Q: Which surface does the binder cover in this pairing of a nanobody with a PepSY domain-containing protein from Alicyclobacillus?

Target: MNSSVQVSREALRAAFLASREAYTKKLQKYAKCSPSEAKKVIESAHPNMKIDNLELRNIRTNLVYMATAENDDNRFLVVIDAGNAKVLLDRPLPTHHERVFAGG

Starting nanobody: QVQLQESGGGLVQAGGSLRLSCAVSGIDVSDADAYWYRQAPGKQRELVAIIPDYGGTNYADSAKGRFTISRDNTKNTVYLQMDNLKPEDTAVYYCNAYVFFLHYWGQGTQVTVSS

Folding the sequences together gives this model.
């Protein structure tokens, strides 16, 4: 997965913050598309699905929006390039039947 | 397939130290939020330490100043350094990784602190 915006670990050292909100605010400065633009792209890719958990994340230096799109039957992980709003990943997730490998 | 394997538990005297390891395969720990939990007999599982993907660590009050969570991305491993151990720290310790909206659990490692 490669996004059009890369944020190095060095650039984020000053954003080593105590909260997710502060980290997200720092990342937002590098994003070239907004959360609402990302949401619209996801809605176009998955019409009539609920979009949940929209987050801005830096994954191996790739700046992306991540969200779930779901209805009664299906749940998808959707990843959007925070630089150009293109879909980078769109794959199914387990619903409520997730298999748990518990040791105890 | 994502797997988490804890190790480094054992019996230790009060005041001693242990380092727990959580070896991760199937995902890159640099992409994950990582957690240590513990569960003592007859008690609910409780959060001990967090190292999120951005690195800002947080600890339960009972662990602050004594425990340190860390991550080695080259070994794909999460650690819990436990110093100045107390009998109250006796529990099974579990690591957890949260990535791509999924939680993955290890099987746990027993830590027993004798007085």
């Amino acid at each position: 997965m490669n996004s059009s915006v890369q944020v190095s670990r060095e650039a984020l050292r000053a954003a080593f913050l105590a909260s997710r909100e502060a980290y997200t605010k720092k990342l937002q400065k590098y994003a070239k598309c907004s959360p609402s633009e990302a949401k619209k792209v996801i809605e176009s890719a998955h019409p009539n699905m609920k979009i949940d958990n929209l987050e801005l994340r830096n994954i191996r230096t790739n700046l992306v929006y991540m969200a779930t799109a779901e209805n009664d039957d299906n749940r998808f992980l959707v990843v959007i390039d925070a630089g150009n709003a293109k879909v980078l990943l769109d794959r199914p997730l387990p619903t409520h039947h997730e298999r748990v490998f518990a040791g105890g | 397939q994502v797997q988490l394997q804890e190790s480094g538990g054992g019996l230790v005297q009060a005041g001693g130290s242990l380092r727990l390891s959580c070896a991760v395969s199937g995902i890159d720990v640099s992409d994950a939020d990582a957690y240590w939990y513990r569960q003592a007999p007859g008690k609910q599982r409780e959060l001990v330490a967090i190292i999120p993907d951005y690195g800002g660590t947080n600890y339960a009050d009972s662990a602050k100043g004594r425990f340190t969570i860390s991550r080695d991305n080259t070994k794909n491993t999460v650690y819990l350094q436990m110093d100045n151990l107390k009998p109250e720290d006796t529990a099974v310790y579990y690591c957890n990784a949260y990535v791509f909206f999924l939680h993955y659990w290890g099987q746990g490692t027993q830590v027993t602190v004798s007085s």

A: It covers an arginine-rich patch and a neighbouring, largely hydrophobic one. Numbering runs sequentially along each chain, without an antibody scheme. In the first patch, binder D33 and D53 form salt bridges with target R20 and R57, binder D28 and D31 pair with target R60, and binder Y54 lies against target L17, S19, R20 and Y23. In the second, CDR3 residues F100 and F101 cover the target's strands around M66 and L77, while binder L102 meets target L93 and P94. All structures and outcomes here come from computed predictions, not from binding measurements.

Q: What does G56->L/T57->M/F101->T do to the nanobody?

A: Predicted affinity falls. F101 spreads its ring across target N53, M66, A67, T68 and L77, whereas CDR2's G56 only grazes target L17 and T57 has no stable partner. The mutant has no reliable pose, so its contacts are unknown. A small, polar threonine probably cannot cover the same surface, though the CDR2 mutations may also contribute.

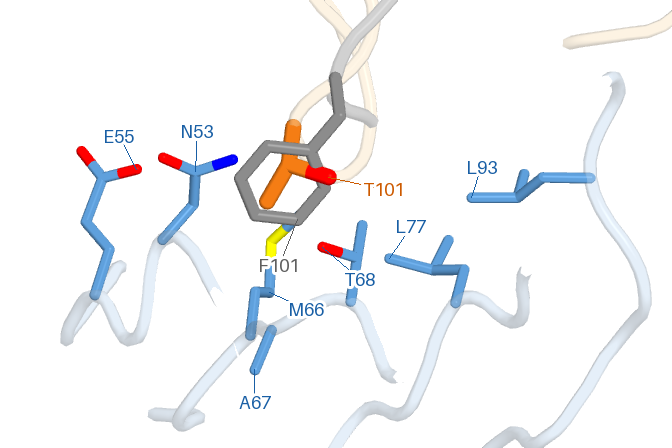
F101->T near target M66, T68 and L77, with the old side chain gray, the new one orange and target residues blue. Each close-up shows one of several predicted models, with close polar atoms joined by dashes; the text counts only contacts that most of the models share.

Q: And G55->I/F101->L/L102->F?

A: This mutant underperforms the start in silico, and its placement is uncertain. Leucine keeps position 101 hydrophobic but lacks the flat ring, while phenylalanine adds bulk where L102 meets target L93 and P94. G55 has no lasting contact, but isoleucine could restrict the CDR2 backbone.

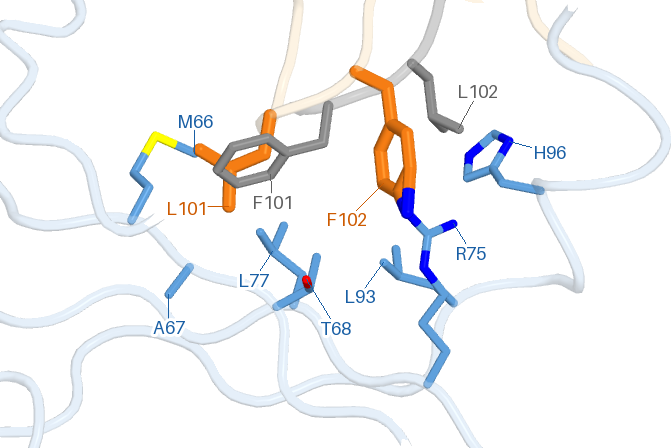
F101->L/L102->F beside target M66, L77 and L93.

Q: How does D28->Y/Y98->R/F100->Y fare?

A: Predicted affinity rises, and this becomes the working design. In CDR3, Y98 only brushes target R57, but R98 forms a salt bridge with target E55, despite sitting near R57's like charge. In CDR1, Y28 trades a salt bridge with target R60 for packing against it. Y100 keeps the contacts with target M66 and L77. The new charge pair is a plausible source of the gain, but no mutation is isolated.

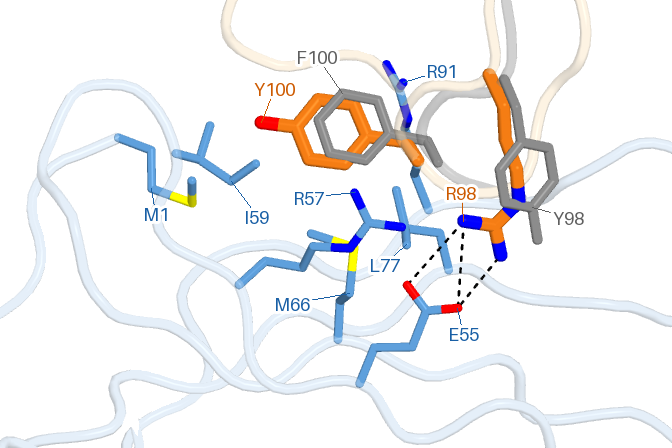
F100->Y/Y98->R among target E55, R57, M66 and L77.

Q: What about Y28->R/Y54->V?

A: Predicted affinity is far lower than the working design's, with no dependable pose. Y28 rests on target R60, which would likely repel an arginine. Y54, in CDR2, covers target L17, S19, R20 and Y23 and now also hydrogen-bonds to R20's backbone. Valine has neither that reach nor a hydroxyl.

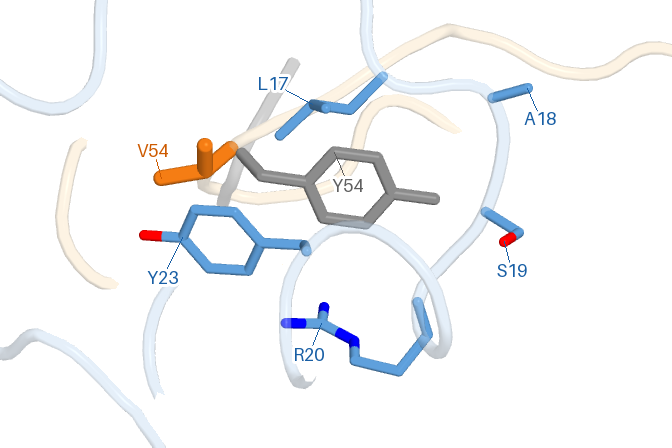
Y54->V overlaid on the earlier pose, near target L17, S19, R20 and Y23.

Q: What comes of S30->G/A34->M, both in CDR1?

A: The mutant outperforms the working design in silico and replaces it. Position 30 skims target R9 as either serine or glycine, and position 34 has no consistent target contact before or after. The contacts do not explain the gain; an effect on the loop's shape is possible.

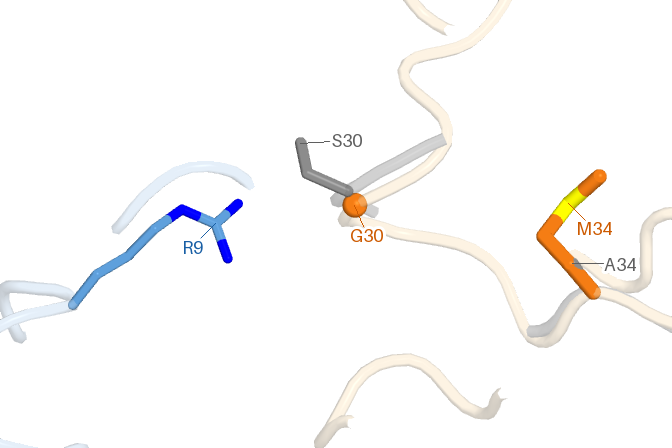
S30->G/A34->M, with target R9.

Q: How about Y28->D/Y54->F?

A: Predicted affinity falls sharply, and no trustworthy pose emerges. In the working design, Y28 both packs against and hydrogen-bonds to target R60; aspartate restores the original charge but gives up the ring. Phenylalanine keeps the ring at 54 but lacks the hydroxyl, the likely donor to target R20's backbone. Either loss could matter.

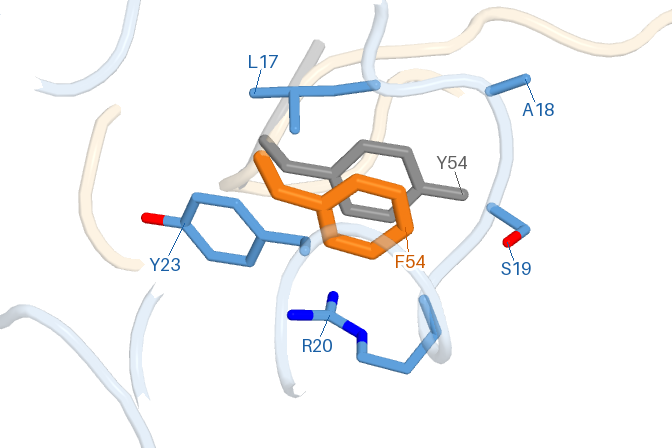
Y54->F superimposed on the earlier pose, beside target S19, R20 and Y23.

Q: What happens with G56->D/F101->H?

A: It underperforms in silico by a wide margin and cannot be placed with confidence. F101 here touches target E55 as well as N53, M66, A67, T68 and L77. Histidine is flat too, but smaller and more polar, so it may suit the methionine and leucine poorly. Aspartate also puts a charge where G56 grazes the hydrophobic target L17.

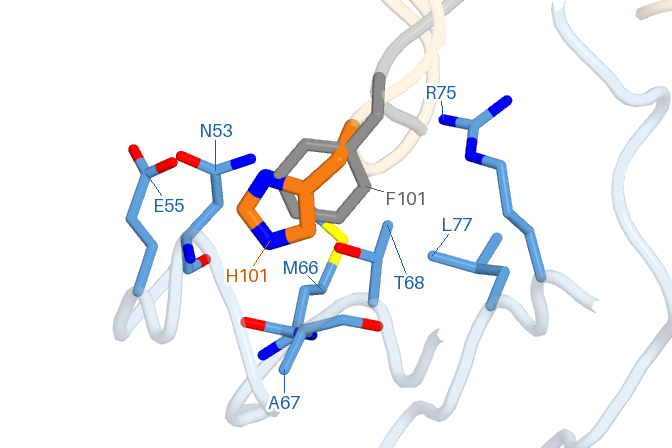
F101->H with target N53, E55, M66, T68 and L77.

Q: And the adjacent CDR2 mutations D53->Q/Y54->F?

A: Predicted affinity is much lower, and the binding mode is unresolved. D53 bridges target R20 and R57 and packs against R57. Glutamine can hydrogen-bond but cannot offset their positive charge. Since Y54 also loses its hydroxyl again, the drop cannot be assigned to charge alone.

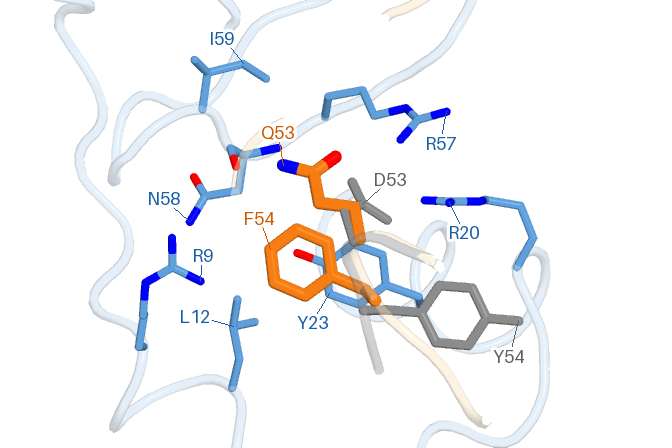
Y54->F/D53->Q laid over the earlier pose, near target R20, Y23 and R57.

Q: What does Y28->D/Y100->F give?

A: A large fall in predicted affinity, with no reliable pose. Y28's ring and hydrogen bond at target R60 are removed, as is the hydroxyl of Y100, which sits on target M66 and L77. Both replacements are starting residues that made contacts in the original complex, so their effect seems to depend on the surrounding sequence. Keeping R98 is not enough to preserve the earlier gain.

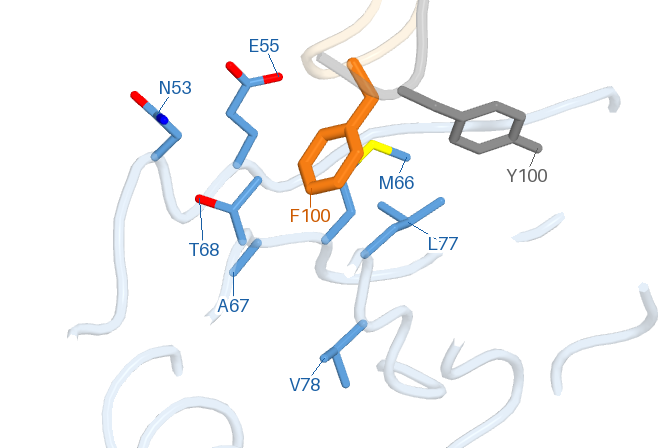
Y100->F placed on the earlier pose, with target M66 and L77.

Q: How does D53->T/R98->H/Y100->H compare?

A: Its predicted affinity is far lower, and its position on the target is unclear. Threonine lacks the charge that pairs D53 with target R20 and R57. Histidine, shorter than arginine and mostly neutral, is unlikely to keep the bridge from 98 to target E55. At 100 it offers target M66 and L77 a more polar ring. Any of these could contribute.

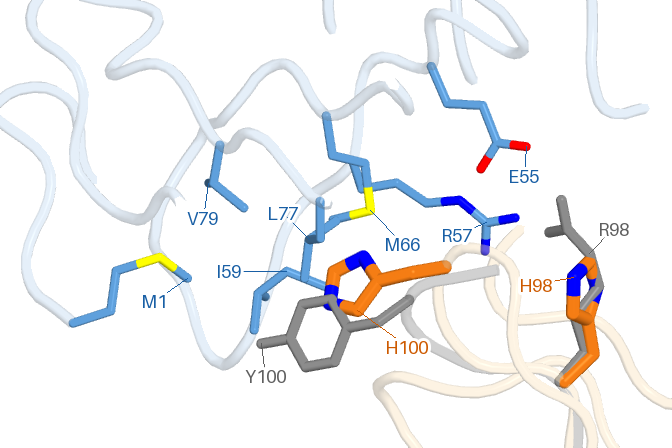
Y100->H/R98->H overlaid on the earlier pose, near target E55, R57, M66 and L77.

Q: What about P52->A/V99->L?

A: Predicted affinity is higher, so both mutations enter the working design. Position 52 in CDR2 stays in marginal contact with target R20. In CDR3, V99 has no regular partner, while the longer L99 just reaches target I59. Such light contact explains little. Removing proline might help neighbouring D53 and Y54 settle, but that is conjecture.

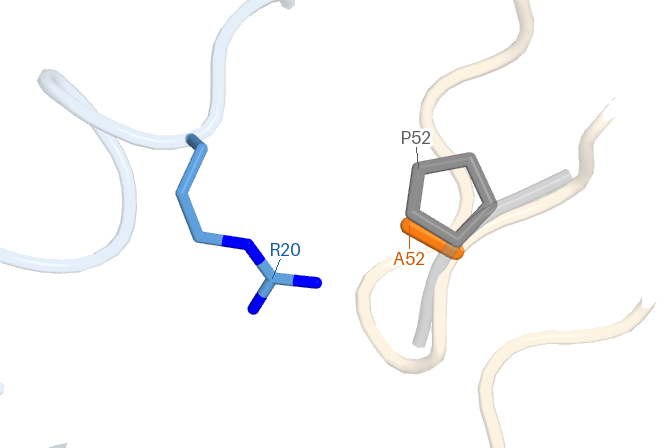
P52->A beside target R20.

Q: What is the result of Y28->W/D31->E?

A: Predicted affinity falls steeply. W28 still packs on target R60. E31 keeps D31's contact with target I59, but forms a salt bridge with R60 in place of a hydrogen bond to its backbone. The nanobody shifts: binder D33 and I50 now meet target F16, and binder L47 meets target L12, while Y54 loses its contact with target S19 and its bond to R20's backbone. The larger CDR1 side chains apparently displace the binder, and the added contacts do not compensate.

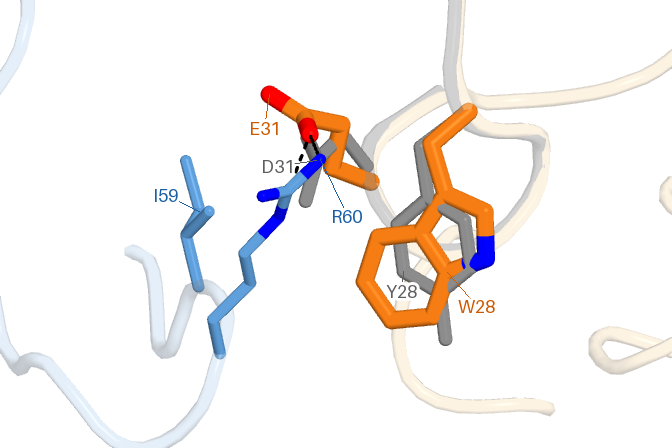
D31->E/Y28->W at target I59 and R60, with the old binder laid onto the new pose.

Q: And Y54->T/F101->L?

A: This mutant heavily underperforms in silico, without a credible pose. It removes a ring from each patch: Y54 from around target R20 and Y23, and F101 from around target M66 and L77. Threonine has a hydroxyl, but is probably too short to reach R20's backbone, and leucine offers less surface than phenylalanine.

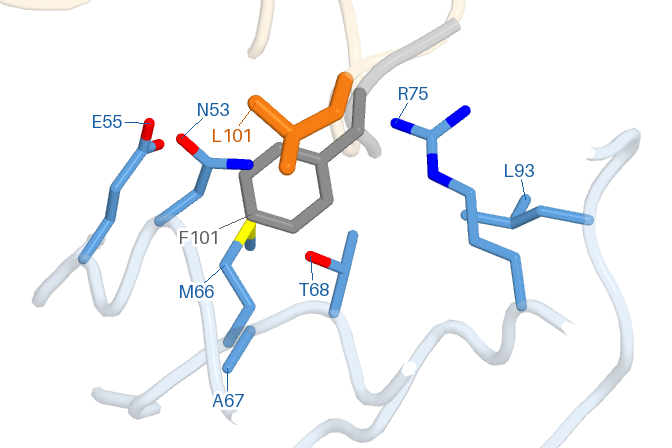
F101->L superimposed on the earlier pose, among target N53, M66, A67 and T68.

Q: How does Y54->K/L102->W do?

A: Predicted affinity is much lower, and the new contacts cannot be determined. Lysine replaces Y54's packing ring with a positive charge next to target R20, a likely mismatch. L102 now rests on target L93, where tryptophan may be too bulky, although the lysine alone could account for the result.

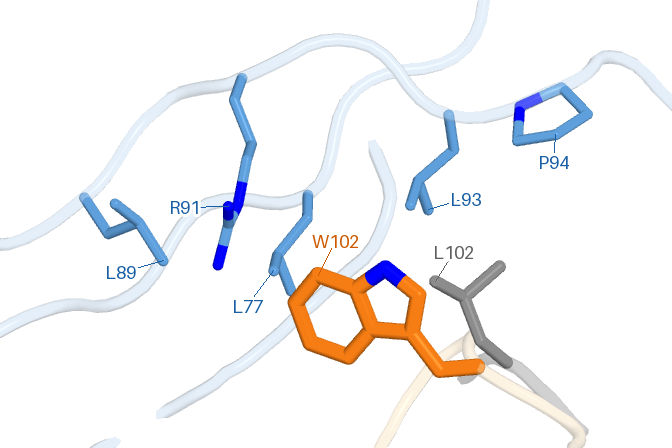
L102->W set on the earlier pose, near target R91, L93 and P94.

Q: What about D33->W/A52->W?

A: Predicted affinity falls a long way, leaving no convincing pose. D33 in CDR1 pairs with target R20 and R57, and A52 lightly touches R20. Tryptophan can stack on arginine, but here the mutations remove a complementary charge and probably crowd the space around R20.

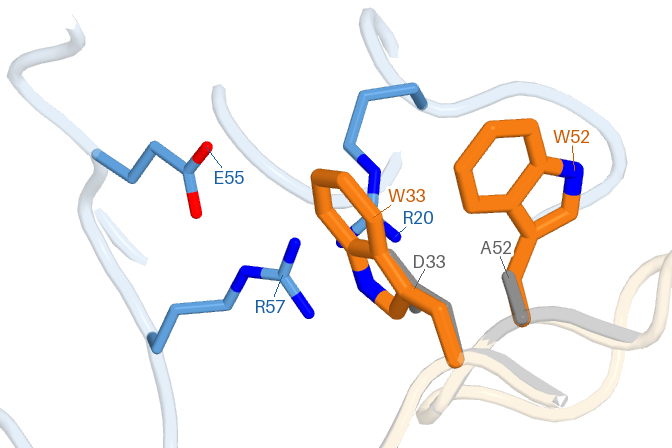
D33->W/A52->W laid over the earlier pose, with target R20, E55 and R57.

Q: And Y54->T/R98->Y?

A: It underperforms badly in silico, and the pose is again uncertain. Threonine presumably forfeits much of Y54's packing around target R20. Tyrosine at 98 relieves the like-charge contact with target R57 but cannot form the salt bridge to E55. Y54->T also appears in an earlier mutant with a large drop, so the cost of losing R98 remains unclear.

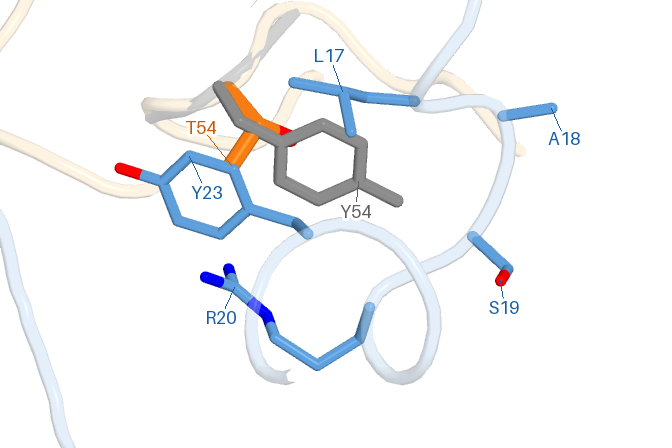
Y54->T overlaid on the earlier pose, beside target L17, S19, R20 and Y23.

Q: Which design comes out best overall?

A: The one carrying D28->Y/S30->G/A34->M/P52->A/Y98->R/V99->L/F100->Y. Its predicted affinity is far higher than the start's, and its interface is modelled with confidence.

Best design: QVQLQESGGGLVQAGGSLRLSCAVSGIYVGDADMYWYRQAPGKQRELVAIIADYGGTNYADSAKGRFTISRDNTKNTVYLQMDNLKPEDTAVYYCNARLYFLHYWGQGTQVTVSS

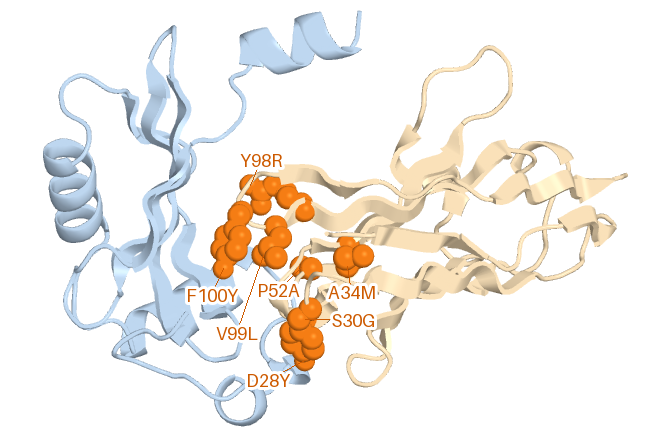
The whole final complex, with the target pale blue, the binder pale orange and side chains that differ from the start as orange spheres.

Q: What does this target want from a binder?

A: The predictions favor aspartates at binder 33 and 53 facing target R20 and R57, and a tyrosine at 54 that packs from target L17 to Y23 and bonds to R20's backbone. Around target I59 and R60, they favor a short aspartate at 31 and a tyrosine at 28. In CDR3, they favor arginine at 98 for target E55, tyrosine at 100 against target M1, M66 and L77, phenylalanine at 101 across the strands, and leucine at 102 beside target L93.

They disfavor replacing Y54 or F101, removing the acids, enlarging residues 28 and 31 together, and placing positive charge against target R20 or R60. Because every mutant combines mutations, these preferences are inferences, best supported at 54 and 101, where several different replacements all accompany lower predicted affinity.